# A Nanobody at the Surface of CutA

A tryptophan on a β-strand is the most distinctive residue of this site on CutA, a divalent-cation tolerance protein from Cyanobacteriota. The site also includes a tyrosine and two glutamates on the strands, a loop with accessible backbone groups, and parts of two helices.

Target sequence: MADNAILALTTEANQALAEQLATALLERELAACVALKPVHSLYRWQGRIERSDEVQILIKSHPACGAALEEAVHSLHSYSTPQWLVWSAQAGEAYAAWMSECCAIS

Starting nanobody sequence: QVQLVESGGGLVQPGGSLRLSCAASGFTLSSYGMTWVRQAPGKGPEWIAVILRSGSTVRTDSTKGRFTISRDNAKNTLYLQMTSLKPEDTALYYCAHMGFHGRWLAYRGPGTQVTVSS

The two are predicted to dock like this:
């Protein structure tokens, strides 16, 4: 089966910022579903391992939205260099159909 | 050469108002998400408000809408308008830019002290 969905992963600094981003993407019809989850991130910075509490943001969208979604996230995100990881996925047919209805495909 | 310098703090009576300023140099303030954070003695940092690159703002519920973040791009300056101040607002207030992974604490000035007391 061909991939009929994309998943995008980013993080925000707290729940309020994550909800604002998620809501904006949904209102712009750039995603069908956005799942939020608290995470504790460990990452390299200037030769050290740093730690922060963040909110993970999993975006479920249609493949045709990929470029518009990335542009919107960059402009709406509080971080100047947000995490941005994207991959293709196979969604079940009914779910994929629903996602297509939720996303502005031009 | 990123530098942030906060000012405008001081001693104020309960119910009073203050406007904090954060002068930025070494970068264009409107190119970054910017935040105000406060830290009371013996407590961890608490974010207060963020202004996004678009100019949209998000603020913490804990201040009940009493604090408003803004910026003046021509002066490259960030502001926090504080009203109806309460003793529990006593803290060191500092501004920071939002980098990545919550690194907003990495670029901050010495802060400006706000003390709310009668």
């Amino acid at each position: 089966m061909a991939d009929n969905a994309i998943l995008a992963l980013t993080t925000e600094a707290n729940q309020a910022l994550a909800e604002q981003l998620a809501t904006a993407l949904l209102e712009r019809e750039l995603a069908a579903c956005v799942a939020l989850k608290p995470v504790h991130s460990l990452y390299r910075w200037q030769g050290r391992i740093e730690r922060s509490d963040e909110v993970q943001i999993l975006i479920k969208s249609h493949p045709a939205c990929g470029a518009a979604l990335e542009e919107a996230v960059h402009s709406l995100h509080s971080y100047s260099t947000p995490q941005w990881l994207v991959w293709s996925a196979q969604a079940g047919e009914a779910y994929a159909a629903w996602m297509s209805e939720c996303c502005a495909i031009s | 050469q990123v530098q942030l310098v906060e000012s405008g703090g001081g001693l104020v009576q309960p119910g009073g108002s203050l406007r904090l300023s954060c002068a930025a140099s070494g970068f264009t303030l409107s190119s970054y998400g910017m935040t105000w954070v406060r830290q009371a003695p013996g407590k961890g940092p608490e974010w207060i408000a963020v202004i996004l690159r678009s100019g949209s703002t998000v603020r913490t519920d804990s201040t009940k809408g009493r604090f408003t973040i803004s910026r003046d791009n021509a002066k490259n300056t960030l502001y926090l308008q504080m009203t109806s101040l309460k003793p529990e607002d006593t803290a060191l207030y500092y501004c920071a830019h939002m980098g990545f992974h919550g690194r907003w604490l990495a670029y901050r000035g010495p802060g400006t002290q706000v003390t709310v007391s009668s």

Numbering runs sequentially along each chain, not by an antibody scheme. All structures and outcomes here are computed predictions, untested by experiment.

At the start, the binder's third binding loop, CDR3, meets target Tyr43, Trp45 and Glu50 and pairs with the backbone of target Ser80 and Thr81. CDR1 touches target Ser80, while CDR2 and framework Trp47 cover the helical side. Each design makes replacements in the incumbent, the best binder so far.

## Design 1: Arg103 to Tyr

Arg103, in CDR3, lies against target Tyr43 and Trp45 and forms a salt bridge with Glu50. With tyrosine in its place, the prediction is a better binder.

Tyr103 gives up those partners and rests on target Ala13. The contacts do not explain why this trade helps, but the design becomes the incumbent.

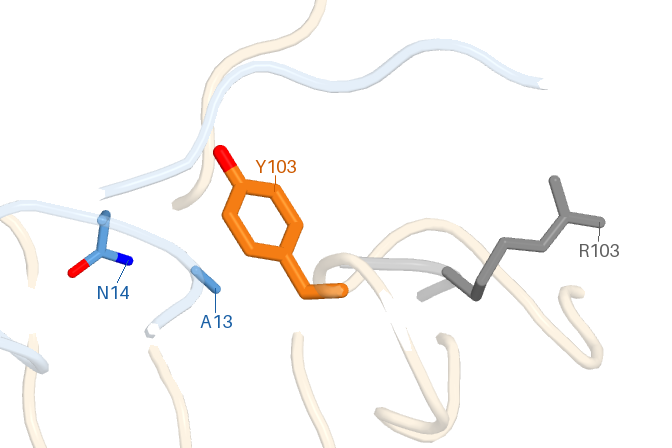
Arg103 to Tyr near target Ala13 and Asn14, with the old side chain gray, the new one orange and target residues blue. The close-ups each come from a single predicted structure, whose polar contacts are dashed; the text counts only contacts that most of the models share.

## Design 2: Gly33 to Asn, His101 to Arg, Tyr103 to His

Gly33, in CDR1, grazes target Ser78. In CDR3, His101 contacts target Tyr43 and hydrogen-bonds to Glu54, while Tyr103 meets target Ala13. In this variant, predicted recognition of the target is poorer.

No reliable pose emerges, so there are no new contacts to interpret, and no single replacement can be blamed. The incumbent stays.

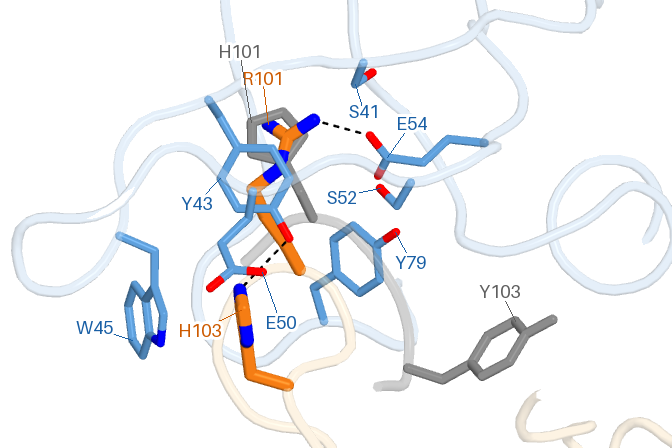
His101 to Arg and Tyr103 to His, with target Tyr43, Trp45, Glu50 and Glu54.

## Design 3: Ala106 to Asp

Ala106, in CDR3, only brushes target Trp45. Our model suggests that aspartate here has little effect on recognition.

Asp106 makes marginal contact with target Trp45 and Gln46, probably too little to matter in this setting. It is not kept.

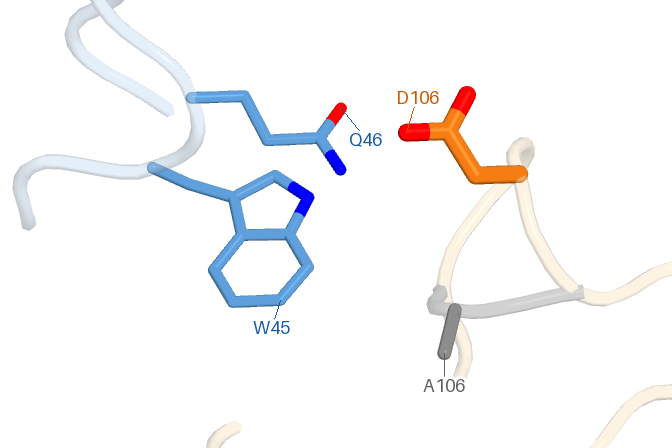
Ala106 to Asp beside target Trp45 and Gln46.

## Design 4: Leu105 to Trp

Leu105, in CDR3, has no consistent target partner. With tryptophan there, computed binding is level with the incumbent's.

Trp105 reaches target Arg51 and Ser52, but covering these polar residues apparently earns little. Leucine stays.

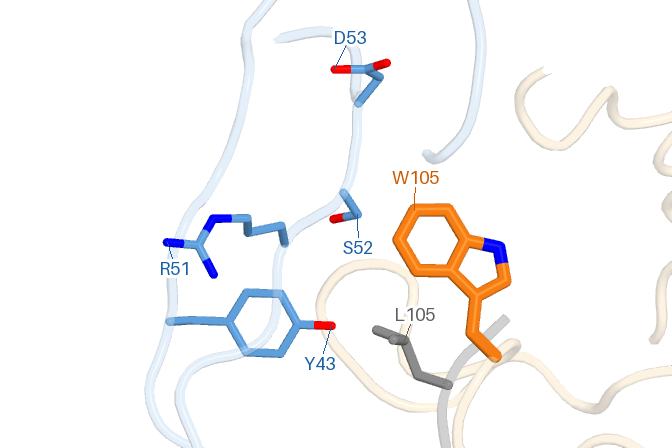
Leu105 to Trp, with target Tyr43, Arg51, Ser52 and Asp53.

## Design 5: Gly99 to Leu

Gly99, in CDR3, hydrogen-bonds backbone to backbone with target Ser80 and Thr81. Predicted binding by the leucine variant resembles that of the incumbent.

The pairing survives, and the backbone of binder Met98 adds a bond to target Ser80. A main-chain contact can plausibly tolerate different side chains. Glycine is retained.

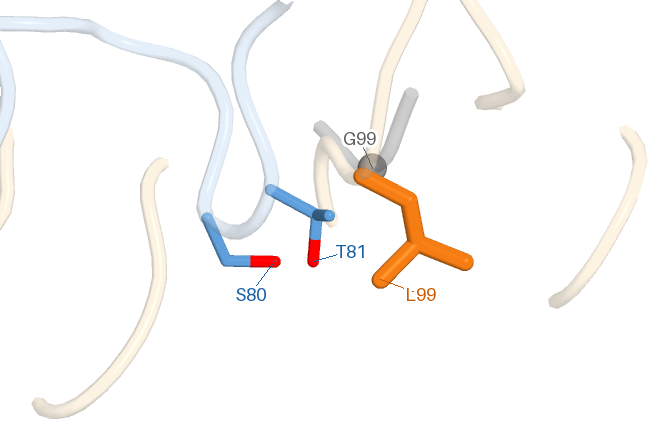
Gly99 to Leu beside target Ser80 and Thr81.

## Design 6: Gly102 to Trp

Gly102, in CDR3, lightly touches target Glu54 and Tyr79. The tryptophan mutant is expected to bind less avidly than the incumbent.

Trp102 does gain contact with target Ala13 and a backbone hydrogen bond to Tyr79. The loop may need glycine's small size or conformational freedom more than it needs these contacts. The replacement is dropped.

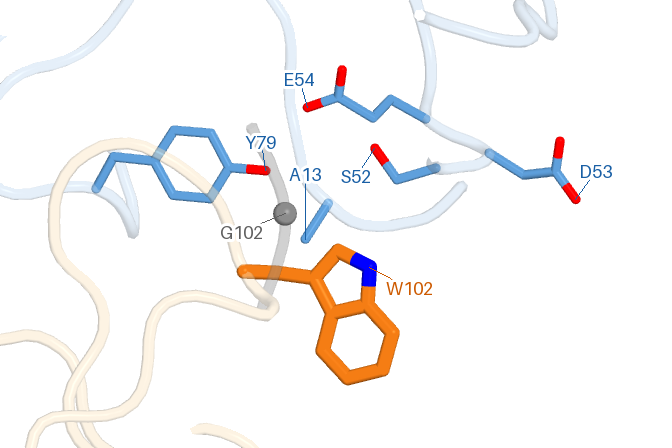
Gly102 to Trp, with target Ala13, Glu54 and Tyr79.

## Design 7: Phe100 to Leu, His101 to Ile, Gly102 to Lys

In this stretch of CDR3, Phe100 rests on target Thr81, His101 engages target Tyr43 and Glu54, and Gly102 skims target Glu54 and Tyr79. Together, the replacements give a worse predicted binder.

Leu100 has no stable contact, Ile101 merely grazes target Tyr79, and Lys102 meets target Tyr43. Binder Val58 gains target Gln20, but Met98 and Gly99 lose backbone bonds to target Ser80 and Thr81, respectively. CDR3 seems to be unseated, and the incumbent stands.

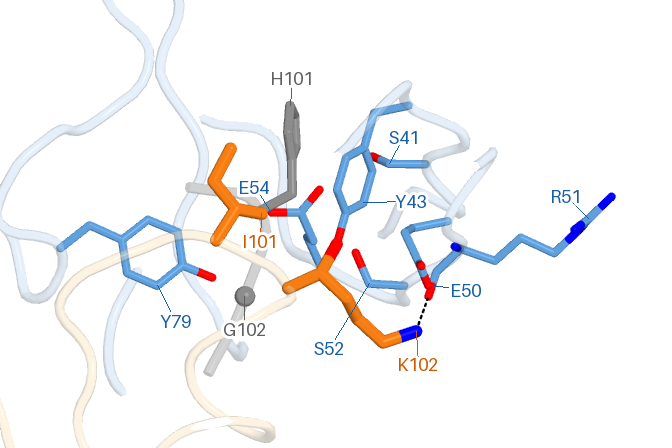
His101 to Ile and Gly102 to Lys, with target Tyr43, Glu54 and Tyr79.

## Design 8: Val50 to Leu, Gly102 to Asp, Leu105 to Gly

Val50, in CDR2, sits against target Leu17. Gly102 brushes target Glu54 and Tyr79, and Leu105 has no regular partner. With these replacements, modelled binding falls far below the incumbent's.

The variant cannot be placed with confidence and is set aside. An aspartate near target Glu54 might be repelled, but its effect is not isolated.

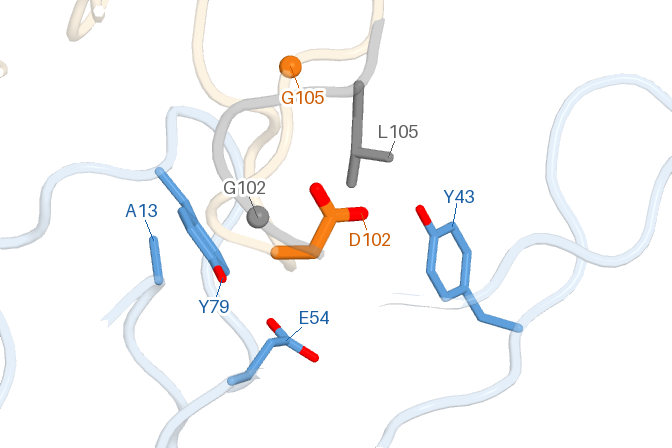
Gly102 to Asp and Leu105 to Gly, with target Ala13, Tyr43, Glu54 and Tyr79.

## Design 9: Met98 to Gly, Tyr103 to Arg, Ala106 to Asp

Met98, in CDR3, lies on target Ser78 and Tyr79 and pairs with the Ser80 backbone. Tyr103 meets target Ala13, and Ala106 grazes target Trp45. Predicted binding by this variant far surpasses that of the incumbent.

Arg103 packs against target Tyr43, Trp45 and Glu50, hydrogen-bonding to the tyrosine and salt-bridging to the glutamate. Asp106 hydrogen-bonds to target Trp45, while Gly98 only skims the target loop. Binder Trp47, Leu52 and Arg53 gain packing on target Leu17, Leu76 and His74, respectively.

Arginine loses to tyrosine in Design 1, and Asp106 alone is neutral, so context matters. Removing methionine's bulk may let the binder settle where both charged residues become useful. All three replacements carry forward.

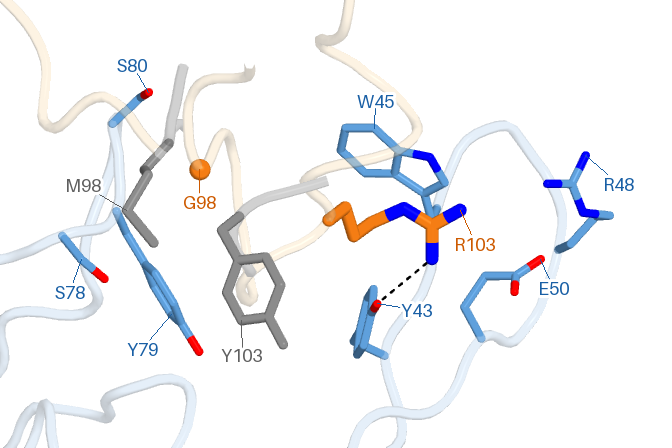
Tyr103 to Arg and Met98 to Gly, with target Tyr43, Trp45, Glu50 and Ser78 through Ser80.

## Design 10: Arg53 to Asn, Val58 to Tyr, Gly98 to Ser

In CDR2, Arg53 bonds to the target backbone at His74, Ser75, His77, Tyr79 and Ser80, and Val58 covers target Ala16, Leu17 and Gln20. Gly98 skims target Ser78 through Ser80. In this variant, predicted recognition is far poorer.

There is no dependable pose. Asparagine is probably too short to reproduce arginine's network, and tyrosine may crowd the helix, though neither is tested alone. The incumbent remains.

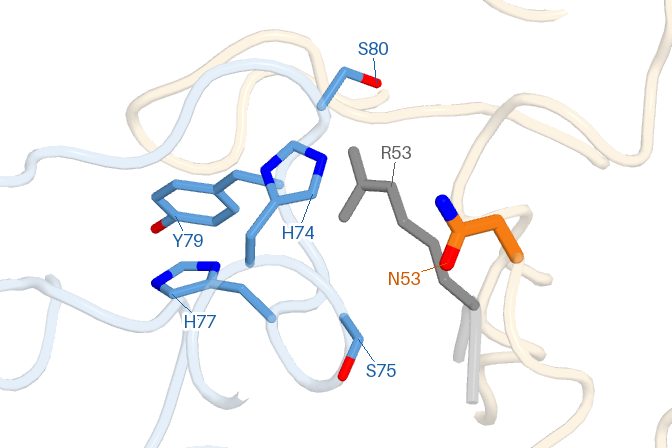
Arg53 to Asn, with target His74, Ser75, His77, Tyr79 and Ser80.

## Design 11: Gly99 to Phe, His101 to Met, Tyr107 to Leu

Gly99 pairs with target Ser80 and Thr81, His101 engages target Tyr43 and Glu54, and Tyr107, also in CDR3, leans on target Trp45. Our model suggests that these replacements greatly hinder recognition.

Phe99 reaches target Trp45, and new backbone bonds form. However, Leu107 loses hold of that tryptophan, as does the hydrogen bond from binder Asp106. Met101 keeps its packing but lacks the bond to target Glu54. These losses likely outweigh the gains, and nothing is kept.

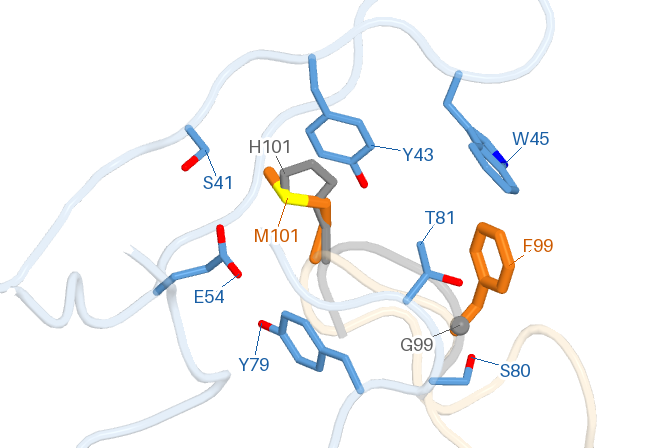
His101 to Met and Gly99 to Phe, with target Tyr43, Trp45, Glu54, Ser80 and Thr81.

## Design 12: Tyr32 to Asn, Gly33 to Ser, Phe100 to Ile

In CDR1, Tyr32 rests on target Ser80 and Gly33 grazes target Ser78. Phe100 contacts target Trp45 and Thr81. With these replacements, computed binding rises above the incumbent's.

Asn32 hydrogen-bonds to target Ser80, and Ser33 bonds to the target His77 backbone while packing against Ser78. Ile100 keeps phenylalanine's partners. Small polar side chains seem to suit this polar target loop, although the credit belongs to the set. This design becomes the incumbent.

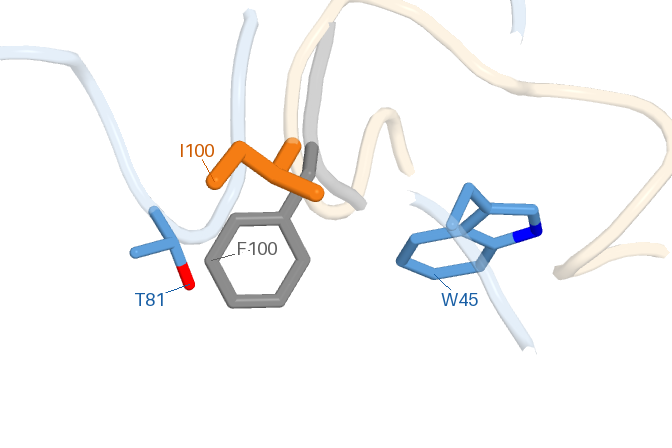
Phe100 to Ile beside target Trp45 and Thr81.

## Design 13: Ser33 to Gly, Gly99 to Leu, Arg103 to Val

Ser33 engages target His77 and Ser78, Gly99 pairs with target Ser80 and Thr81, and Arg103 spans target Tyr43, Trp45 and Glu50. Predicted binding by this variant trails far behind the incumbent's.

Val103 still touches both rings, and Leu99 reaches target Trp45, but the salt bridge and the hydrogen bonds from binder positions 33 and 103 vanish. Arg53 also loses its bond to target Ser80. New CDR3 backbone bonds do not compensate. Since Leu99 is neutral in Design 5, the other replacements are likelier causes. The incumbent holds.

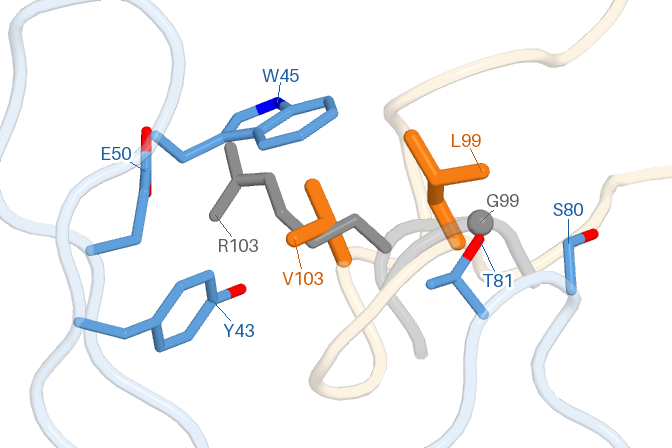
Gly99 to Leu and Arg103 to Val, with target Tyr43, Trp45, Glu50, Ser80 and Thr81.

## Design 14: Val58 to Phe

Val58 fits against Ala16, Leu17 and Gln20 on a target helix. The phenylalanine mutant is expected to bind less avidly than the incumbent.

Phe58 retains only target Gln20. Binder Trp47 loses target Asn14 and Ala16, and binder Val50 loses target Leu17, suggesting that the ring props its neighbours away from the helix. Valine stays.

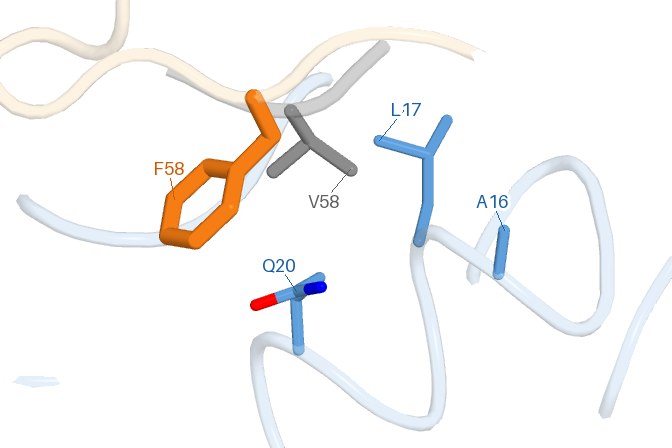
Val58 to Phe, with target Ala16, Leu17 and Gln20.

## Design 15: Val50 to Ser, Gly98 to Ser, Gly99 to Thr

Val50 contacts target Leu17, Gly98 skims target Ser78 through Ser80, and Gly99 pairs with target Ser80 and Thr81. The prediction is essentially no change in binding.

Thr99 preserves the pairing, while Ser98 and Gly102 gain backbone bonds to target Ser80 and Tyr79, respectively. Ser50 scarcely reaches target Leu17, Asn32 loses its bond to target Ser80, and Tyr107 leaves target Trp45. Gains and losses may cancel, and the incumbent is unchanged.

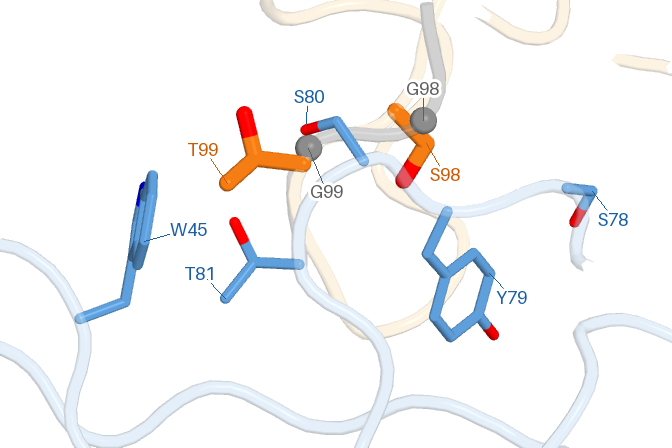
Gly99 to Thr and Gly98 to Ser, with target Trp45 and Ser78 through Thr81.

## Design 16: Leu52 to Phe

Leu52, in CDR2, lies against target Leu76 and Ser78. In the phenylalanine variant, predicted recognition is poorer.

Phe52 adds target Leu17, Gln20 and His77 to its partners, but binder Ile100 loses target Trp45. Extra bulk on the helical side may disturb the fit at the strands. Leucine is retained.

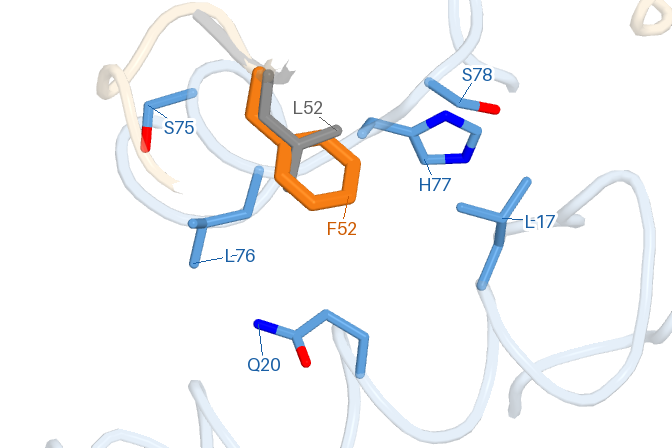
Leu52 to Phe, with target Leu17, Gln20 and Ser75 through Ser78.

## Design 17: Ile100 to His, Arg103 to Phe, Tyr107 to Leu

All three CDR3 residues touch target Trp45. Ile100 also meets target Thr81, and Arg103 bonds to target Tyr43 and Glu50. Our model suggests that these replacements severely hinder recognition.

His100 keeps isoleucine's partners, but Phe103 moves to target Ala13 and Leu17, binder Trp104 loses target Ala13, and Leu107 makes no lasting contact. Abandoning much of the strand surface probably costs more than binder Gly98 gains by bonding to target Ser80. The incumbent stays.

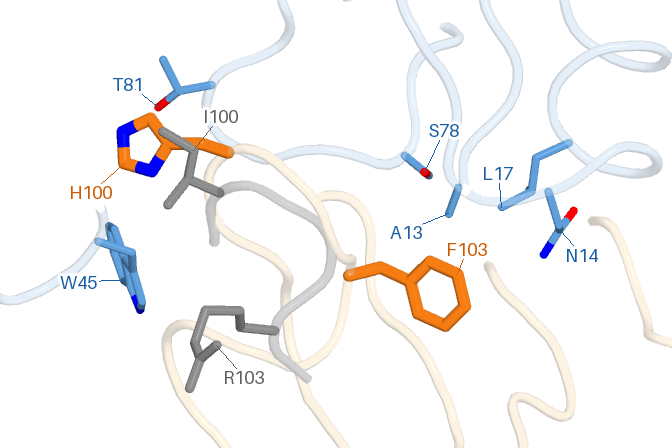
Arg103 to Phe and Ile100 to His, with target Ala13, Leu17, Trp45 and Thr81.

## What this target wants from a binder

Design 12 is the best overall, with a confidently modelled interface and far better predicted binding than the start. Its net replacements are Tyr32 to Asn, Gly33 to Ser, Met98 to Gly, Phe100 to Ile and Ala106 to Asp.

Final sequence: QVQLVESGGGLVQPGGSLRLSCAASGFTLSSNSMTWVRQAPGKGPEWIAVILRSGSTVRTDSTKGRFTISRDNAKNTLYLQMTSLKPEDTALYYCAHGGIHGRWLDYRGPGTQVTVSS

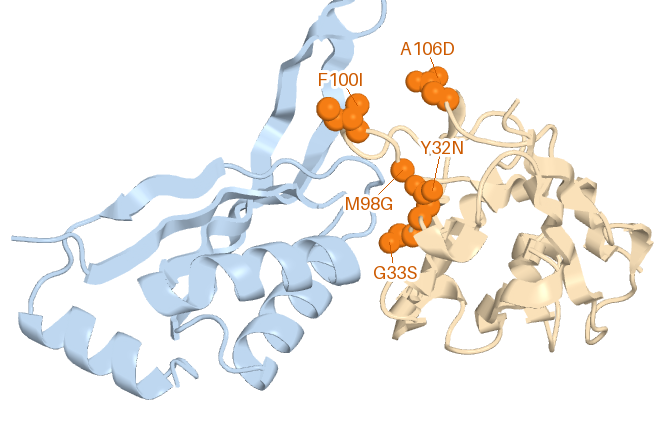
The final complex, with the target pale blue, the binder pale orange and side chains that differ from the start as orange spheres.

Along target His74 through Thr81, the predictions favor hydrogen bonding: small polar residues at binder positions 32 and 33, a long arginine at 53, and backbone pairing at 99, where the side chain can vary. A small residue at 98 appears to suit this arrangement.

At the strands, they favor binder Ile100 and Tyr107 against target Trp45, and His101 bonded to target Glu54. Alongside Gly98 and Asp106, they favor Arg103, whose flat, charged tip can meet both aromatic rings and target Glu50. Most of these loop and strand preferences rest on combined replacements.

At the helices, they favor moderate aliphatic side chains, Val50, Leu52 and Val58, alongside binder Trp47. They disfavor phenylalanine at 52 or 58, bulk at Gly102, and trading the final design's polar CDR3 contacts for hydrophobic ones. An added contact is worth little if it pulls the rest of the binder off the target.